Minibinder variants against an Actinomycetes cupin domain protein

The target was the (S)-ureidoglycine aminohydrolase cupin domain-containing protein from Actinomycetes.

Target sequence: MNVIHNVAEITWPEPAEIAADRVTSGSPTASTLTLHSTKAAEFGLWYSTPGAFTTNHEGYEEYFHVIEGEGELVRDDGSRIPLIAGTTVYLEAGWRGRWVIRKTIIKSYTTVVGV

Starting binder: GLYEDYSGLSLDEKFAKLADLIKEVARNPDGQGLFIATVKIAEKMGLSEDQFAEVLIRVIKTLSKKRAKQAYRALGRFVPGNEELDEFMAKVYQ

Backbone model:
Amino acid sequence: MNVIHNVAEITWPEPAEIAADRVTSGSPTASTLTLHSTKAAEFGLWYSTPGAFTTNHEGYEEYFHVIEGEGELVRDDGSRIPLIAGTTVYLEAGWRGRWVIRKTIIKSYTTVVGV
Amino acid sequence: GLYEDYSGLSLDEKFAKLADLIKEVARNPDGQGLFIATVKIAEKMGLSEDQFAEVLIRVIKTLSKKRAKQAYRALGRFVPGNEELDEFMAKVYQ
């Protein structure tokens, strides 16, 4: 649960569709493997298959690293943040935008709540 | 959310708010920050671990198997050793 040496070792929980009212394109599915939680933070792995969907980081911030895949984050103003393997991103609490995923993205993330 | 004042809510209103949050957790497989926020909001409402478990079980029983598993993986770790939840989820995983 605490150590994963490579993506082949990940045992993903059963994936689920991104909620339909968030989806703007495709039929993305996602899975989250929580590695650890504290009272204020969560550390884990996540993937989503291709598609586009909205996200709203109300009440939490996120730091993530793209392990594999291809896509972008699109800000509300339409500007884009390319995502490829090796990309590291910080999103402040309250960040809003959408994911656009062209090749299944796997990320390692930390979220922090209440900042 | 975490910055709201819950002191004016009745117990029934607090339970309804928590139930809505649990449903959002079950619907959003990418809601990593929402899991912890849900627990912290229940604490701000002054709900006990037993009250949290009661609402979680109530909601999980209304969900599809897939969504119940999501909610349980996300939130079940905050109510460890709950026999009613564990028995229900054993049936879900059959």

All structures and outcomes here were predicted by computation, and none was measured.

R27K was computed to be negative for binding relative to the starting design. Binder R27, in helix 1, had formed a salt bridge with target D21, whereas K27 could not be placed reliably. Lysine kept the charge, so the reach and forked hydrogen-bonding tip of arginine may have mattered.

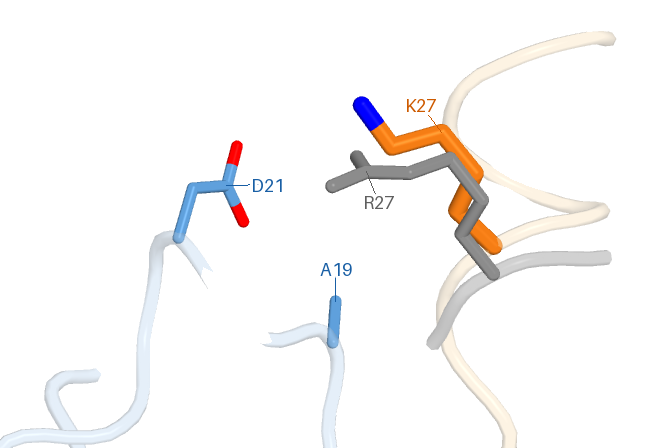
R27K near target A19 and D21, with the old side chain in gray, the new one in orange and target residues in blue. These views use one predicted model apiece and draw its polar contacts as dashes; only those that persist from model to model count as bonds in the text.

The A37Y mutant was predicted to bind more readily than the starting design. In binder helix 2, alanine had only grazed target V113. Tyrosine packed against target E58, G59 and V113 and hydrogen-bonded to E58, while binder Q32 gained contact with target W46. The ring probably covered unused surface while its hydroxyl found a polar partner. A37Y was carried forward.

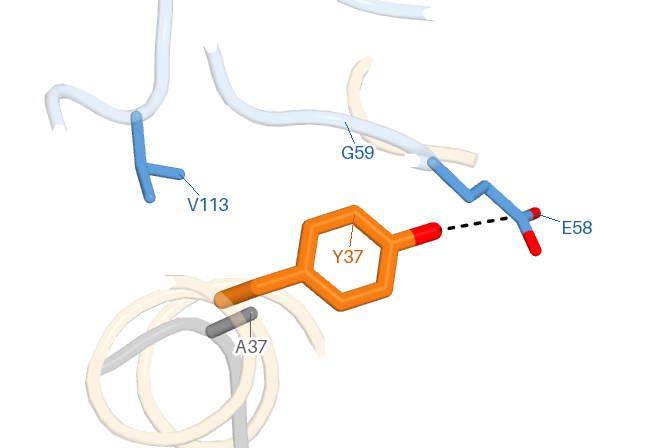
A37Y with target E58, G59 and V113.

Introducing Q32L lowered predicted affinity relative to the best design so far. Binder Q32, in helix 2, had hydrogen-bonded to target T32 and rested against T32, W46 and Y109. Leucine touched target Y60 instead, suggesting that the original site needed a side chain able to hydrogen-bond.

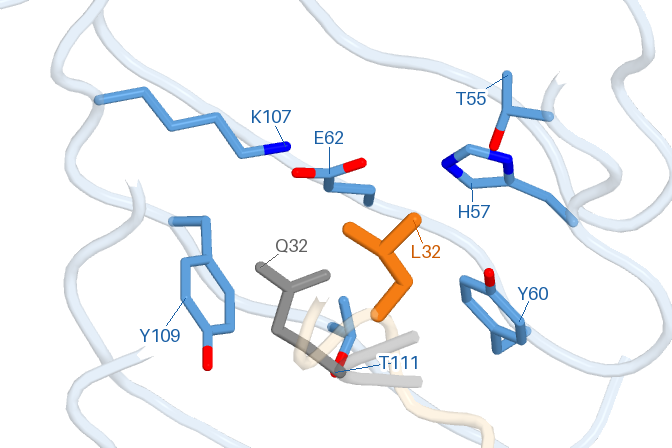
Q32L with target residues including Y60, E62, K107 and Y109.

In a word, the predicted effect of R77K was neutral. From binder helix 4, lysine reproduced arginine's hydrogen bond to target S37 and its salt bridge with target E42, and also packed against S37. Either positive side chain seemed adequate, and R77 stayed.

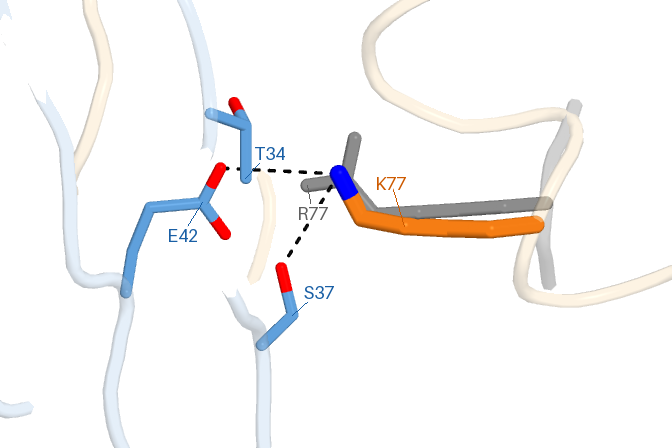
R77K with target T34, S37 and E42.

I36W was a large setback for predicted binding. Binder I36, in helix 2, had nestled against target A40, A41, E42 and V113, and tryptophan kept only V113. Binder Q32 also lost target T32, and binder K40 lost target V113. The indole was probably too bulky for the space and displaced its neighbors.

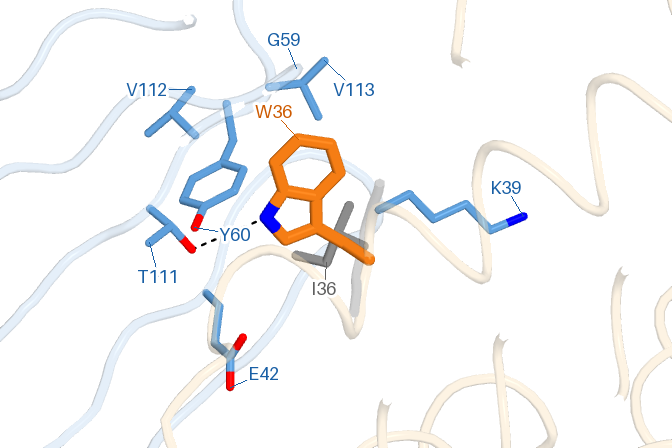
I36W with target residues including K39, E42, Y60 and V113.

Compared with the best design so far, G33H was computed to be unfavorable for binding. Binder G33, in helix 2, had lightly brushed target Y60, T111 and V113. Histidine packed against Y60 and T111, but binder Y37 lost target G59 and binder R67 lost its hydrogen bond to the target E17 backbone. Making room for a side chain may have shifted the binder.

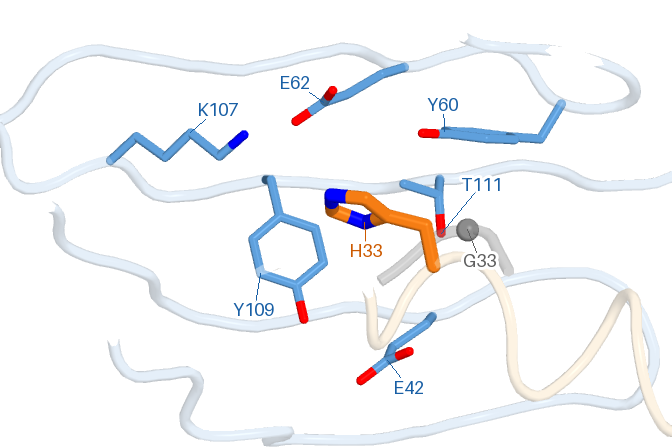
G33H with target residues including Y60, Y109 and T111.

The R77Y mutant was expected to bind less readily than the best design so far. Tyrosine lay against target S37 but made neither the hydrogen bond to it nor the salt bridge with target E42. Together with the lysine result, this pointed to positive charge as the useful property.

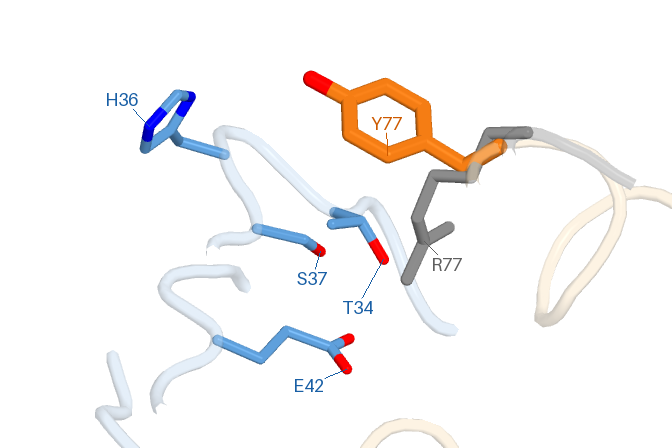
R77Y with target T34, H36, S37 and E42.

Introducing Q32H raised the binder's predicted affinity. Histidine kept glutamine's packing with target W46 and Y109, added E62 and K107, and hydrogen-bonded to K107 in place of T32. A polar ring plausibly suited this mixture of aromatic and charged residues, even though binder R67 and R73 lost hydrogen bonds to the target backbone. Q32H was kept alongside A37Y.

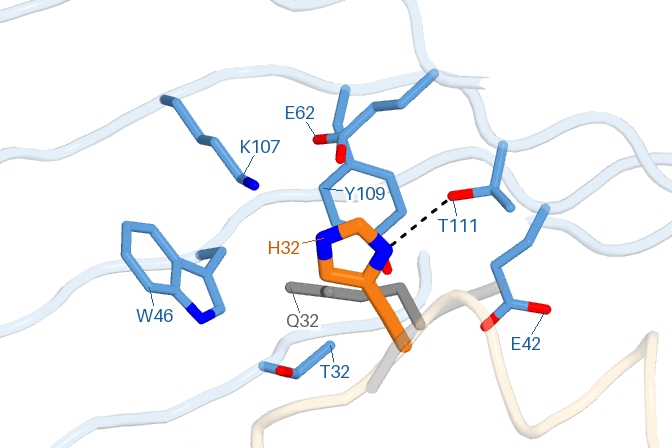
Q32H with target residues including T32, W46, E62, K107 and Y109.

For F78T, the prediction in a word was worse. Binder F78, in helix 4, had leaned on target S37, while threonine made no lasting contact. Binder N28 gained packing with target R22, but binder L2, D30 and H32 lost target G59, I18 and E62, respectively. The large hydrophobic ring may have helped seat the binder as a whole.

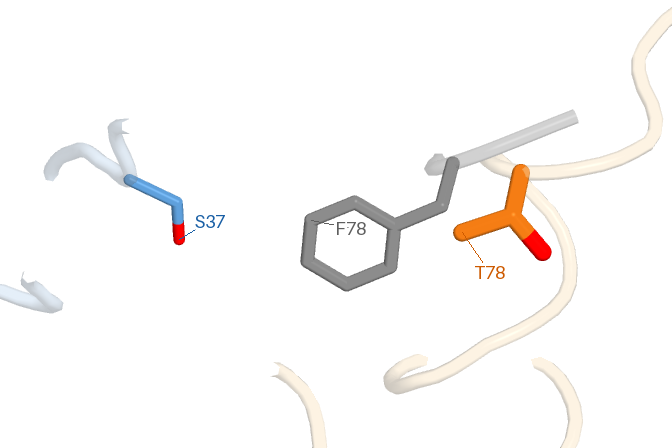
F78T with target S37.

G33P amounted to a large predicted setback. Proline touched target Y60 and binder P29 gained target I18, but binder H32 lost its packing with target W46 and E62 and its hydrogen bond to K107. Proline's added bulk and constrained backbone probably disturbed the start of helix 2.

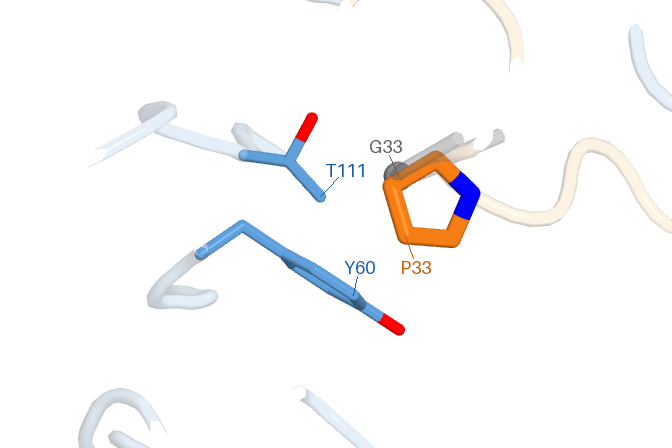
G33P with target Y60 and T111.

N28M was computed to be strongly negative for binding against the best design so far. Binder N28, in the loop before helix 2, had hydrogen-bonded to target R22. Methionine only packed there, and binder H32 lost target E62. Nonpolar contact appeared a poor substitute for a hydrogen bond to arginine.

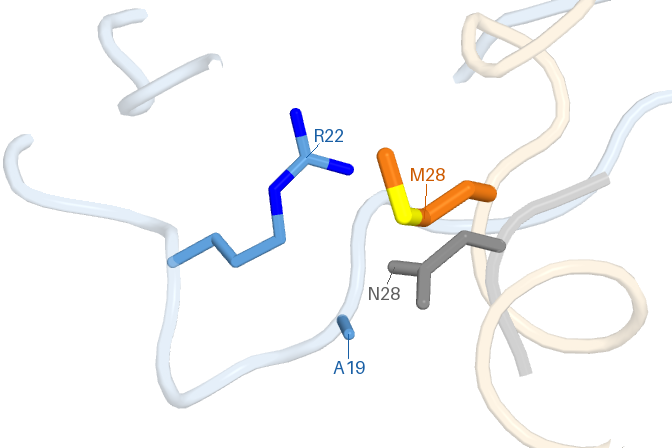
N28M with target A19 and R22.

The L34W mutant was predicted to bind more readily than the best design so far. In binder helix 2, leucine had scarcely reached target Y60, whereas tryptophan packed against it. Binder D30 gained contact with target A30, and binder P29 lost a backbone hydrogen bond to target T32. The broad indole likely gave the tyrosine a better packing partner. L34W was carried forward.

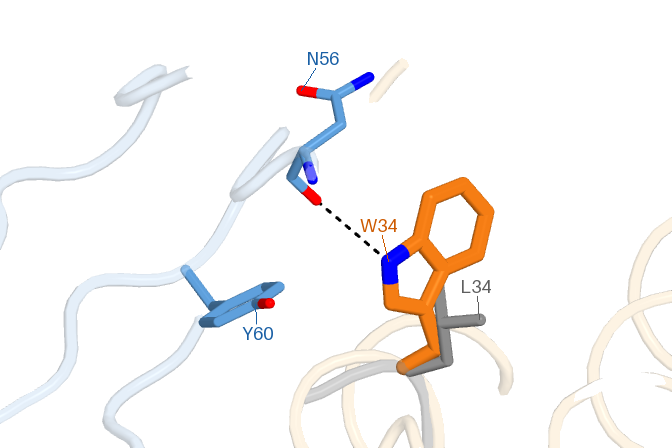
L34W with target N56 and Y60.

Introducing D30L sharply lowered predicted affinity. Binder loop residue D30 had formed a salt bridge with target R22, packed against I18 and A30, and made backbone hydrogen bonds with T32 and W46. Leucine had no dependable modelled position, so its contacts were unknown, but removing the charge opposite R22 was a plausible cause.

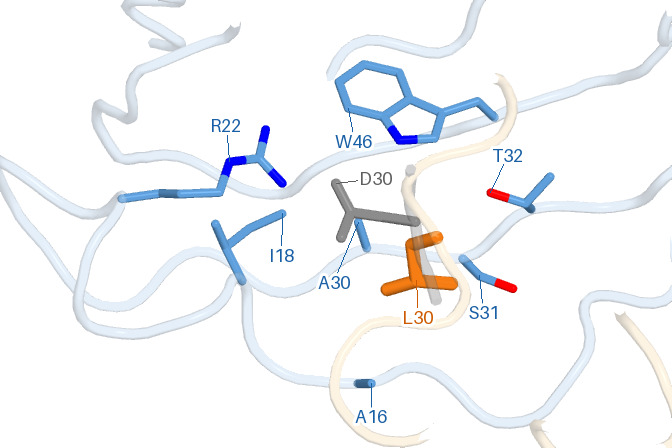
D30L with target residues including I18, R22, A30, T32 and W46.

The prediction for G1S came down to one word, neutral. Glycine and serine at the binder's N-terminus both only skimmed target E58, so the position seemed to contribute little. G1 was retained.

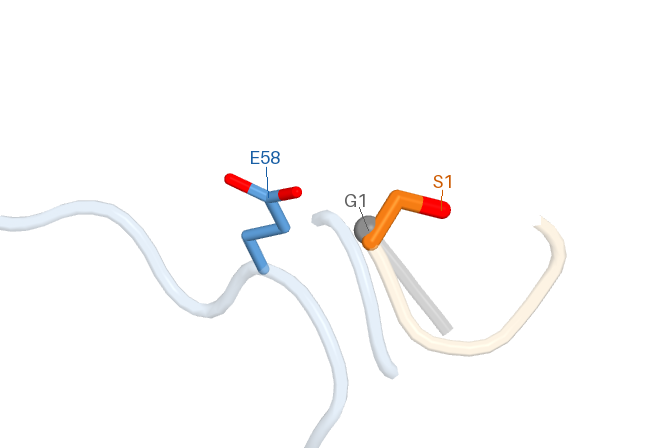
G1S with target E58.

G33M was a major setback in the predictions. Methionine reached target T55 and Y60, but the preceding loop changed its contacts. Binder D30 gave up packing with target I18 and A30 and a backbone hydrogen bond to T32, all of which passed to binder P29. Bulk at position 33 again appeared to push neighbors out of place.

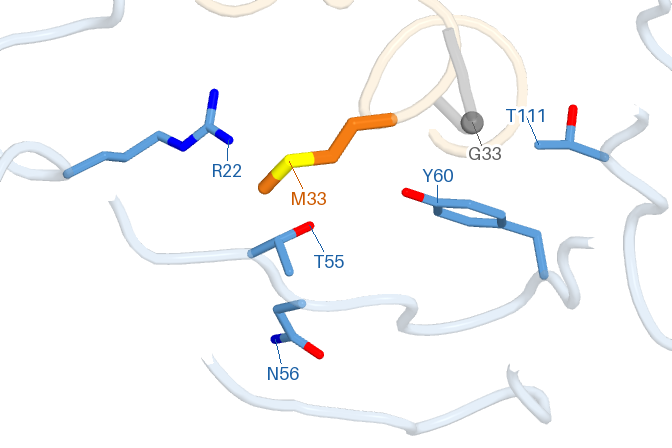
G33M with target R22, T55, N56, Y60 and T111.

Against the best design so far, N28L was computed to be very unfavorable for binding. Like methionine, leucine traded the hydrogen bond to target R22 for packing. Binder D30 lost its backbone hydrogen bonds to target T32 and W46, although binder P29 gained one to T32. Since leucine is close to asparagine in size, polarity was probably what was missing.

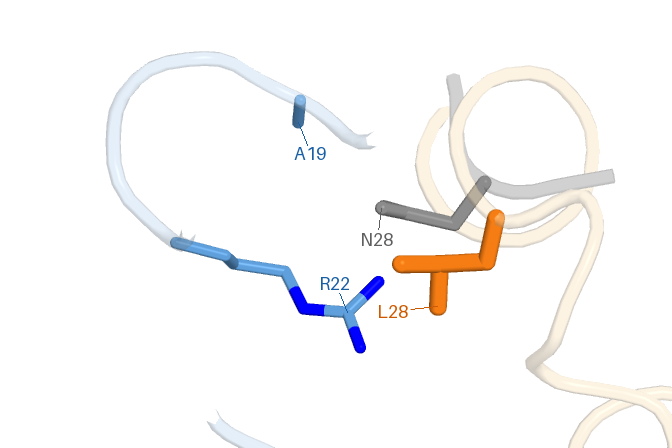
N28L with target A19 and R22.

The G31Q mutant was expected to bind more readily than the best design so far. Glycine in this binder loop had made only glancing contact with target T32. Glutamine lay along target R22 and hydrogen-bonded to the N56 backbone, a span that its long, neutral side chain seemed to suit. Binder L2 gained target V113 and binder W34 gained target N56, while binder D30 lost target A30 and ceded its T32 backbone bond to binder P29. G31Q was kept.

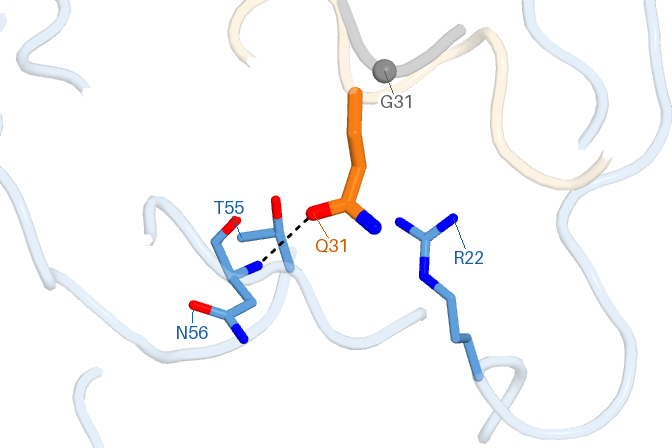
G31Q with target R22, T55 and N56.

Put briefly, F78D was predicted to be far worse. Aspartate lost phenylalanine's contact with target S37 and found no stable alternative. Despite gains elsewhere, including a hydrogen bond from binder H32 to target T32, binder L2 lost target G59 and V113 and binder P29 lost target A16. As with threonine, removing the ring may have altered the binder's seating, with the charge perhaps adding to the cost.

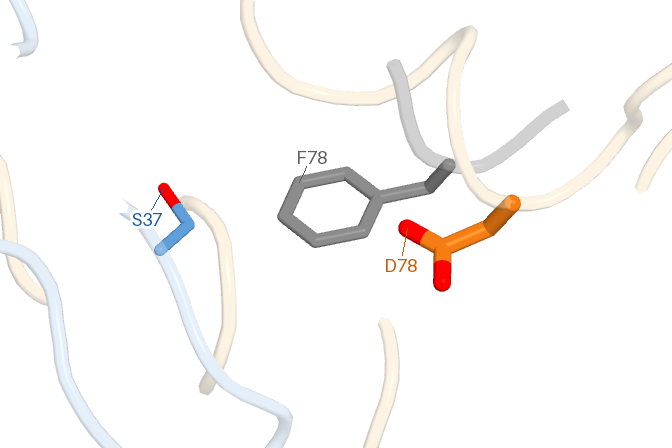
F78D with target S37.

G33L was a large setback for modelled binding. Leucine packed against target E58 and Y60, binder H32 picked up target Y60 and T111, and binder D30 picked up target W46. However, binder L2 lost target G59 and V113, and binder P29 lost target A16. The new contacts likely reflected a binder displaced by the added side chain.

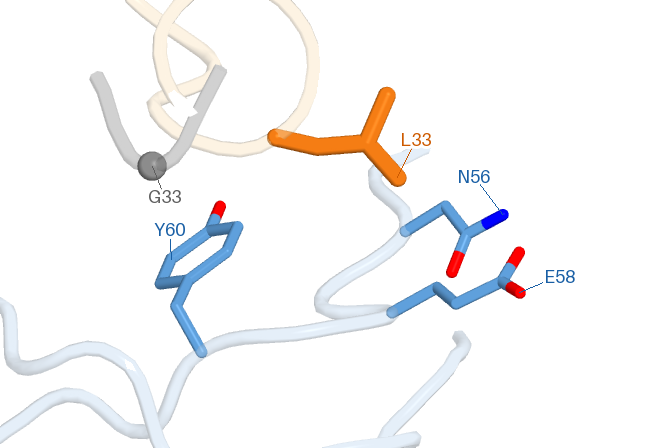
G33L with target N56, E58 and Y60, with the previous binder superimposed on the new pose.

The best design overall was G31Q+Q32H+L34W+A37Y. It was predicted to bind far better than the start, and its interface was modelled with confidence.

Final binder: GLYEDYSGLSLDEKFAKLADLIKEVARNPDQHGWFIYTVKIAEKMGLSEDQFAEVLIRVIKTLSKKRAKQAYRALGRFVPGNEELDEFMAKVYQ

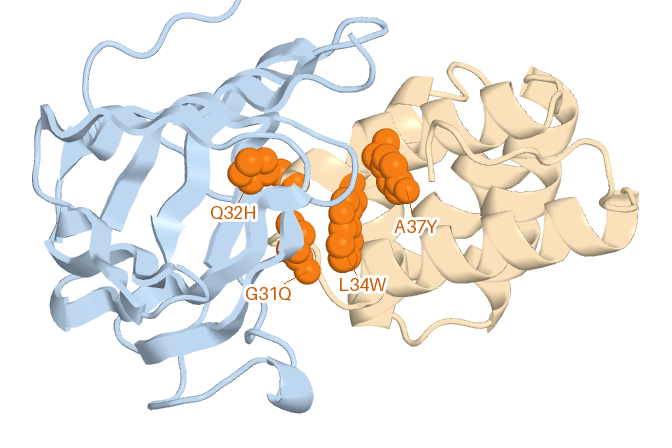
The final complex, with the target in pale blue, the binder in pale orange and side chains that differ from the start as orange spheres.

The predictions favored an interface carried by binder helix 2 and the residues just before it. That preceding stretch did best with polar side chains: R27 opposite target D21, the hydrogen-bonding N28 and acidic D30 at target R22, and Q31 reaching the target N56 backbone. In helix 2, they favored a polar ring at 32 by target W46, K107 and Y109, isoleucine at 36 against target A40 to E42 and V113, and large aromatics at 34 and 37 along target E58 to Y60. Helix 4 did best with a positive charge at 77 for target E42 and phenylalanine at 78 by target S37.

The predictions disfavored lysine at binder position 27, nonpolar replacements at 28, 30 and 32, tryptophan at 36, loss of charge at 77 and small polar residues at 78. Every replacement tried for binder G33 was also predicted to weaken binding, which suggested that the target left no room for a large side chain there.